Researcher: The target is a phosphoribosyltransferase domain-containing protein from Spirochaetota, possibly just one domain of it. Its sequence is: MRCRSVEYCFDSAFPLFRYAGDVRTAVLAYKSGGRRSLAHFFAEVIAQMLQERFPGRIVVTVPPRPGKLRRKGWDQMEDIARLLERHHGIVVRRILTRADGLQQKALDLQGRAANMRGKIGIAKIFMRQPCAVPSDPVLLDDVLTTGATLSECARALKAAGSVRVDAVAIAAD

The starting design is a 69-residue minibinder: MTLEDVVQRAIAKNKALVPRSPPERAAEIREYIALLYEQLDTLRTEPPSPERDERVRVVMLRIAFALDQ

Which site does it occupy?

Modeller: A mostly helical surface, where the target's Phe17, Val23, Ala26, Leu38, Phe41 and Phe42 form a hydrophobic patch, bordered by Arg18, Asp22, Arg35, Glu44 and Gln48. The binder meets it with its third helix and amino-terminal end. All structures and effects on binding here are computed, and none has been checked by experiment.

Researcher: What happens with histidine in place of the binder's Leu61?

Modeller: Predicted affinity decreases sharply. Leu61, in the third helix, nestles among the target's Phe17, Val23, Ala26, Phe41 and Phe42, whereas the mutant has no reliable docked position. Burying a polar ring in that hydrophobic patch is probably costly. The starting design remains the template, the best so far, on which each mutant is built.

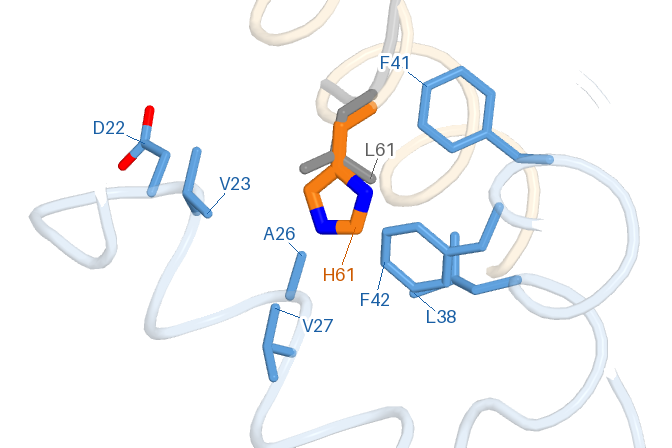
Histidine in place of Leu61 near the target's Val23, Phe41 and Phe42, with the old side chain gray, the new one orange and target residues blue. Dashes in these pictures mark polar contacts in a single prediction; the text counts only contacts that most of the models share.

Researcher: And glutamine in place of Leu3, in the first helix?

Modeller: That mutant ranks far worse. Either side chain only grazes the target's Gln48, but the binder's nearby Met1 loses its packing against the target's Ala47, Gln48 and Gln51. Leu3 may help position the start of the chain.

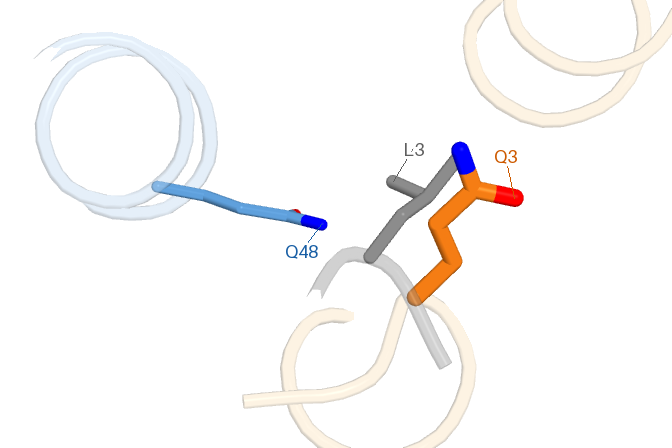
Glutamine in place of Leu3, beside the target's Gln48.

Researcher: What about isoleucine in place of Leu3?

Modeller: It is much less likely to bind, by the model. Ile3 also just brushes the target's Gln48, and Met1 loses the same packing, although the binder's Ala10 gains contact with the target's Phe41. Since both a polar and a hydrophobic replacement do this, leucine's particular shape may matter. The template keeps Leu3.

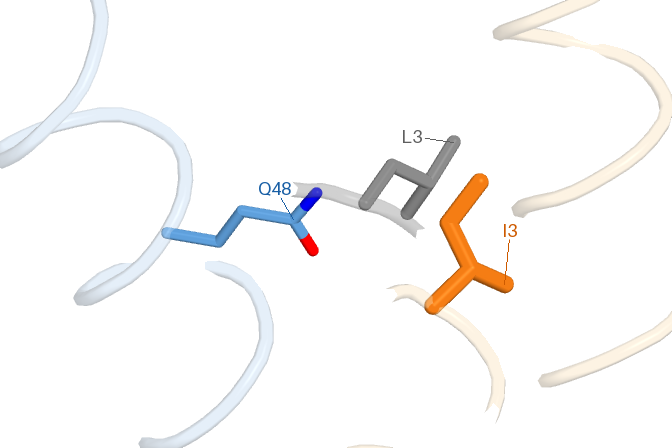
Isoleucine in place of Leu3, beside the target's Gln48.

Researcher: How does glutamate in place of Phe65, in the third helix, fare?

Modeller: It is superior by the score and becomes the template. Phe65 lies against the target's Thr25, Ala26, Ala29, Arg35 and Leu38, while Glu65 keeps only Leu38. Meanwhile, the binder's Glu54 gains packing with the target's Phe17, and Ala64 with the target's Ser37 and Leu38. The helix may settle a little differently, making up for the lost ring.

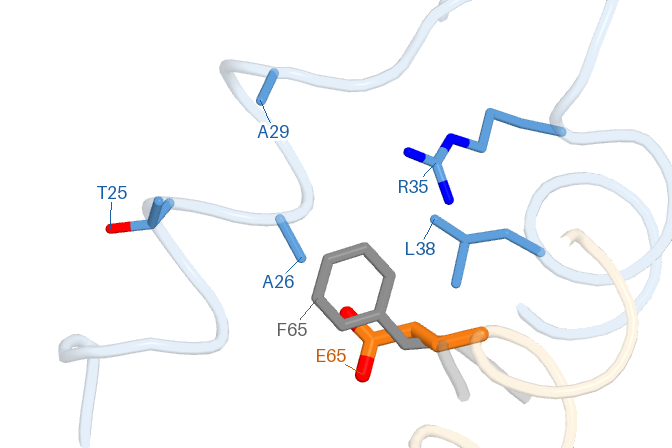
Glutamate in place of Phe65, with the target's Thr25, Ala26, Ala29, Arg35 and Leu38.

Researcher: Suppose the binder has asparagine in place of both Met1 and Ala64, tyrosine in place of Lys13 and isoleucine in place of Arg62.

Modeller: It ranks far worse, with no dependable bound arrangement. In the template, Met1 rests on the target's Ala47, Gln48 and Gln51, Arg62 forms a salt bridge with its Asp22, and Ala64 fits against its Ser37, Leu38 and Phe41. Lys13 hardly reaches the target. Lost charge pairing or crowding at position 64 could contribute, but the mutations cannot be separated.

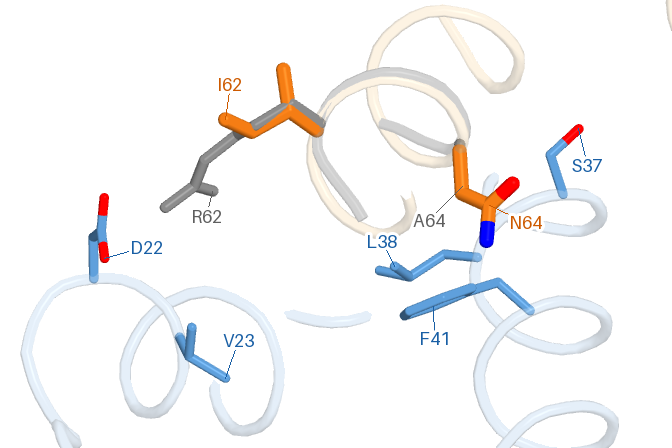
Isoleucine in place of Arg62 and asparagine in place of Ala64, near the target's Asp22, Leu38 and Phe41.

Researcher: What about proline in place of Val59 with valine in place of Ile63?

Modeller: Predicted affinity increases, and both mutations join the template. Neither of these third-helix positions touches the target consistently, before or after. The only new encounter puts the binder's Asp53 near the target's Glu52, and like charges should repel. The contacts don't explain the gain, particularly as proline usually strains a helix.

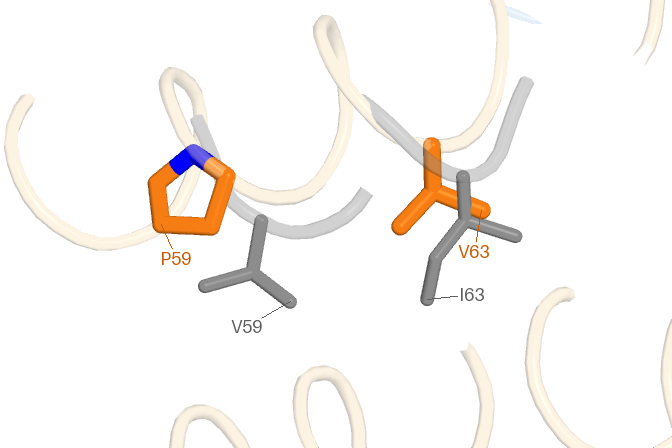
Proline in place of Val59 and valine in place of Ile63.

Researcher: Take alanine in place of Leu3, isoleucine in place of Val6, asparagine in place of Glu54 and glutamine in place of Arg57.

Modeller: That mutant is far inferior by the score, and its placement is uncertain. The template's Leu3 and Val6 contact the target's Gln48. In the third helix, Glu54 and Arg57 lie against the target's Phe17 and hydrogen-bond to the backbone of its Arg18 and Leu16, respectively. Shorter, neutral side chains may not reach that loop, though the first-helix mutations could also be responsible.

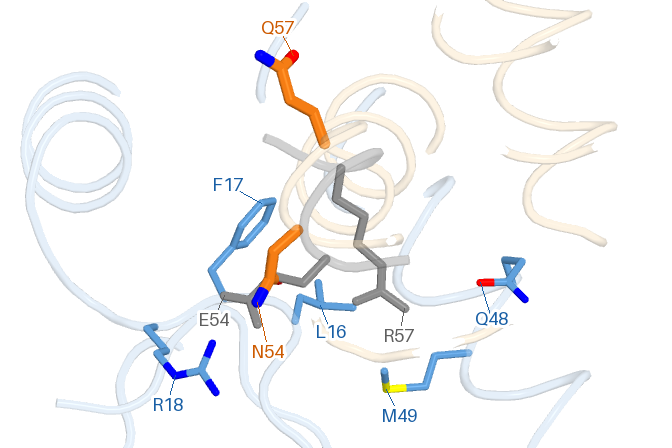
Glutamine in place of Arg57 and asparagine in place of Glu54, near the target's Leu16, Phe17 and Arg18.

Researcher: And phenylalanine in place of Met1 with proline in place of Met60?

Modeller: The model finds this much less likely to bind and cannot place it convincingly. The template's Met1 packs around the target's Gln48 and makes a backbone hydrogen bond with its Gln51, while Met60 leans on the target's Phe41. A rigid ring may fit poorly at the terminus, or a proline next to Pro59 may distort the helix.

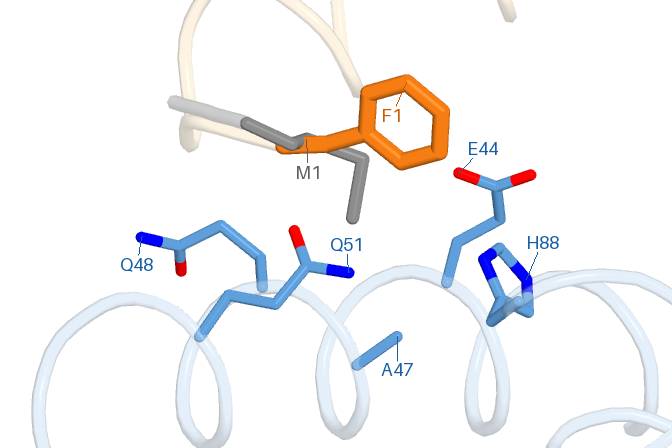
Phenylalanine in place of Met1, near the target's Ala47, Gln48 and Gln51.

Researcher: How about glycine in place of Thr2, aspartate in place of Glu54, phenylalanine in place of Leu61 and tyrosine in place of Arg62?

Modeller: There is a large decrease in predicted affinity, and no trustworthy pose emerges. Thr2 only skims the target's Gln48, but the others hold its Arg18, hydrophobic patch and Asp22, respectively. Aspartate has less reach, phenylalanine may overfill the leucine's space, and tyrosine cannot form a salt bridge. Any of these might matter.

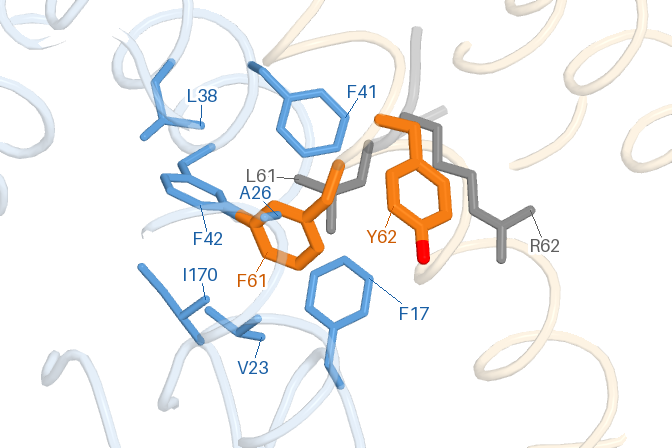
Phenylalanine in place of Leu61 and tyrosine in place of Arg62, near the target's Phe17, Val23, Phe41 and Phe42.

Researcher: What does serine in place of Ala64 do?

Modeller: It ranks far worse, leaving the docking uncertain. The binder's Ala64 sits against the target's Leu38 and Phe41, where a hydroxyl would probably shed water without finding a partner. Serine also favors helices less. A need for a small nonpolar residue would fit the earlier asparagine mutant too.

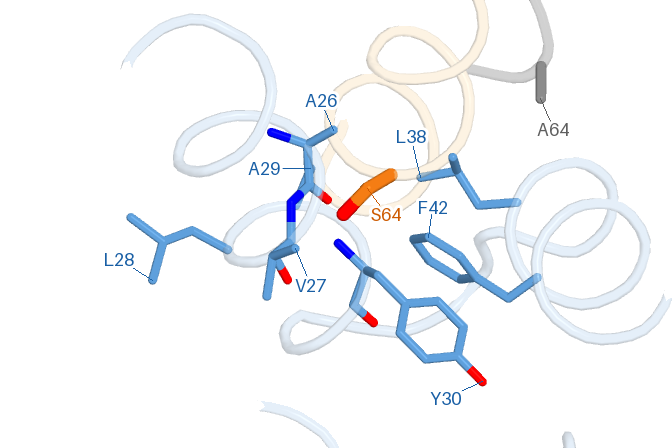
Serine in place of Ala64, with the target's Ala26, Leu38 and Phe42.

Researcher: What if the binder has arginine in place of Glu54 and glutamate in place of Arg57?

Modeller: By the score it is greatly inferior, with no convincing complex. The original pair hydrogen-bonds to the backbone of the target's Leu16 to Arg18 loop. Swapping them preserves net charge but exchanges a hydrogen-bond donor and acceptor, and could bring Arg54 against the target's positive Arg18. Where each charge sits seems to matter.

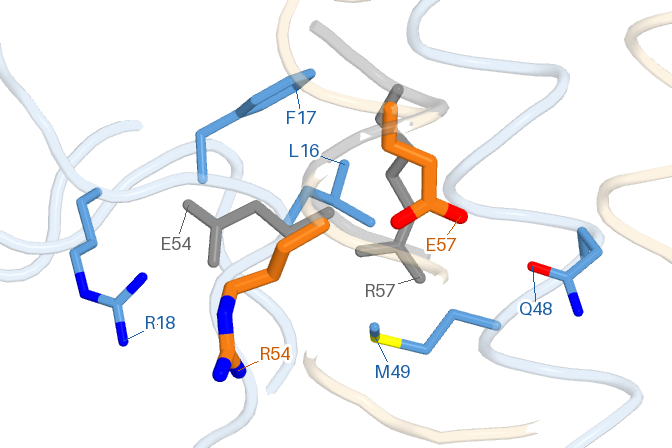
Glutamate in place of Arg57 and arginine in place of Glu54, near the target's Leu16, Phe17 and Arg18.

Researcher: Consider isoleucine in place of Glu54, methionine in place of Arg57, lysine in place of Glu65 and alanine in place of Leu67.

Modeller: Predicted affinity decreases steeply, and the model settles on no reliable pose. Hydrophobic side chains at 54 and 57 cannot supply the hydrogen bonds to the target's loop, which is one plausible cause. The mutant also replaces Glu65, which in this template touches the target's Ala26 and Leu38, and Leu67, which just brushes its Ser37.

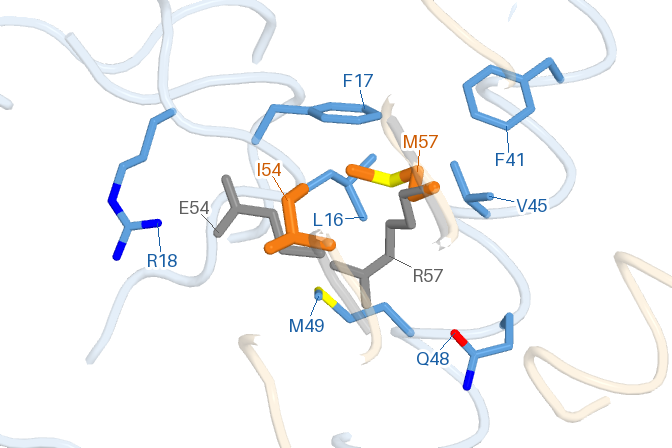
Methionine in place of Arg57 and isoleucine in place of Glu54, near the target's Leu16, Phe17 and Arg18.

Researcher: And glutamine in place of Lys13 with phenylalanine in place of Met60?

Modeller: This one is far less likely to bind, by the model, and its position is unresolved. The template's Lys13 has no lasting target contact, while Met60 meets the target's Phe41. An aromatic ring may be too bulky there, but the loss of lysine could matter too.

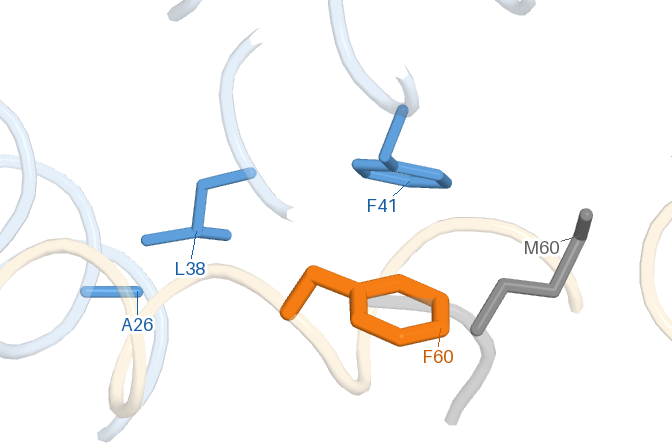
Phenylalanine in place of Met60, with the target's Ala26, Leu38 and Phe41.

Researcher: What about alanine in place of Val18, in the first helix?

Modeller: The mutant ranks much worse and lacks a credible bound pose. Val18 makes no persistent contact with the target, so the interface offers no explanation. It may support the binder's own fold.

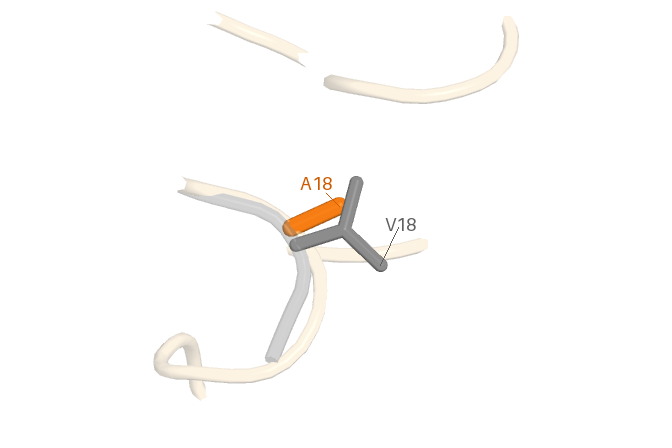
Alanine in place of the binder's Val18.

Researcher: How about lysine in place of Arg9, serine in place of Val58, histidine in place of Arg62 and alanine in place of Asp68?

Modeller: It is far inferior by the score. Lys9 preserves the salt bridge to the target's Glu44, but His62 loses the one to its Asp22. Ser58 merely grazes the target's Phe17, where valine packs. Asp68 hydrogen-bonds to the target's Ser37 side chain and its backbone from Arg36 to Leu38, which alanine cannot do. These losses probably add up, in unknown shares.

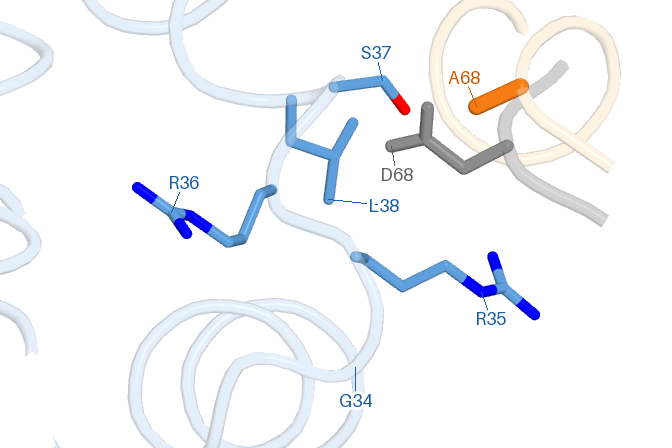
Alanine in place of Asp68, near the target's Arg35, Arg36, Ser37 and Leu38.

Researcher: And isoleucine in place of Val6 with glutamate in place of Lys13?

Modeller: A large decrease in affinity is predicted, with no dependable docking, so the template is unchanged. Val6 fits against the target's Gln48, where isoleucine may be too large. Lys13 has no regular partner on the target, but reversing its charge could affect the binder's helix or repel the acidic target surface. Neither mutation is isolated.

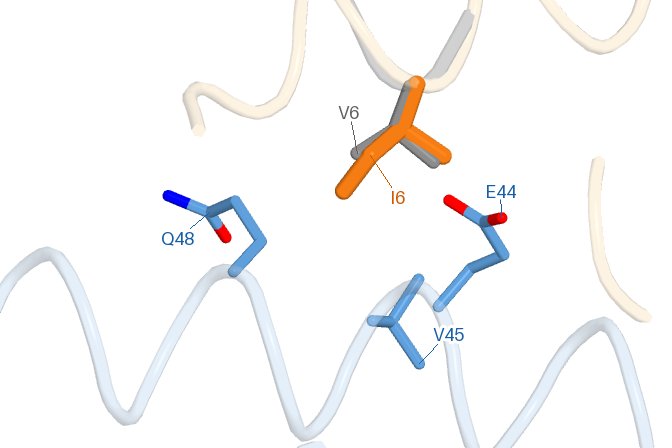
Isoleucine in place of Val6, near the target's Glu44, Val45 and Gln48.

Researcher: What about asparagine in place of Tyr32, leucine in place of Met60, phenylalanine in place of Glu65 and serine in place of Ala66?

Modeller: This mutant ranks better and becomes the template. Leu60 keeps methionine's contact with the target's Phe41. Phe65 covers the target's Ala26 and Leu38, as glutamate does, and adds Ala29. Positions 32, in the second helix, and 66 form no steady target contacts either way. Extra hydrophobic packing may help, but glutamate outranks phenylalanine in the starting design, so the restored ring cannot simply take the credit.

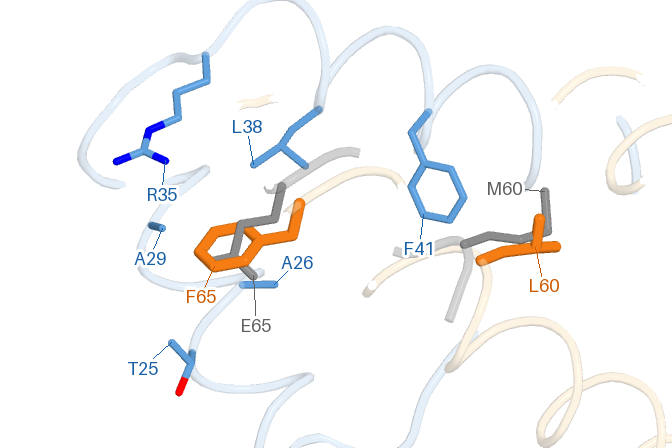
Phenylalanine in place of Glu65 and leucine in place of Met60, near the target's Ala26, Ala29, Leu38 and Phe41.

Researcher: Which design is best overall?

Modeller: That last mutant, which ranks far better than the start and has a confidently predicted interface. It carries Asn32, Pro59, Leu60, Val63 and Ser66, with Phe65 restored: MTLEDVVQRAIAKNKALVPRSPPERAAEIRENIALLYEQLDTLRTEPPSPERDERVRVPLLRVAFSLDQ

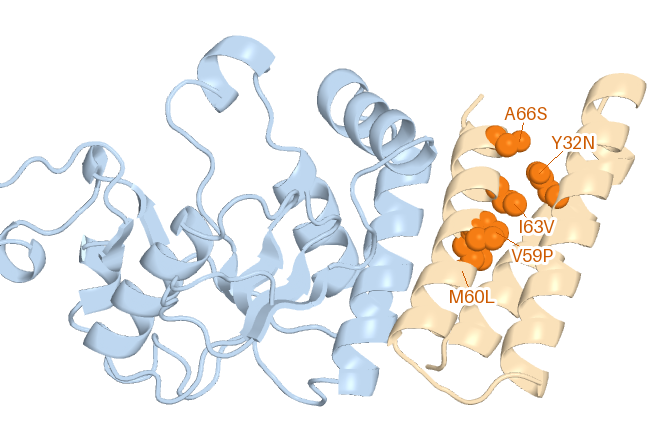
The final complex, with the target pale blue, the binder pale orange and side chains differing from the start as orange spheres.

Researcher: So what does this target want from a binder?

Modeller: The predictions favor a nonpolar face on the binder's third helix: Leu61 in the hydrophobic patch, a small Ala64 and leucine or methionine at 60 against the target's Phe41, and Val58 against its Phe17. Position 65 accepts phenylalanine or glutamate, depending on context.

Around that face, they favor the binder's Glu54 and Arg57 for the target's Leu16 to Arg18 loop, Arg62 for its Asp22, Asp68 for its Arg35 and Ser37, and Arg9 for its Glu44, with Met1, Leu3 and Val6 around its Gln48. Much of this rests on contacts and combined mutations, so individual contributions are uncertain.

The clearest things to avoid, by the model, are polar residues at the binder's positions 61 and 64, replacing Leu3, shrinking Val18, and swapping the charges at 54 and 57.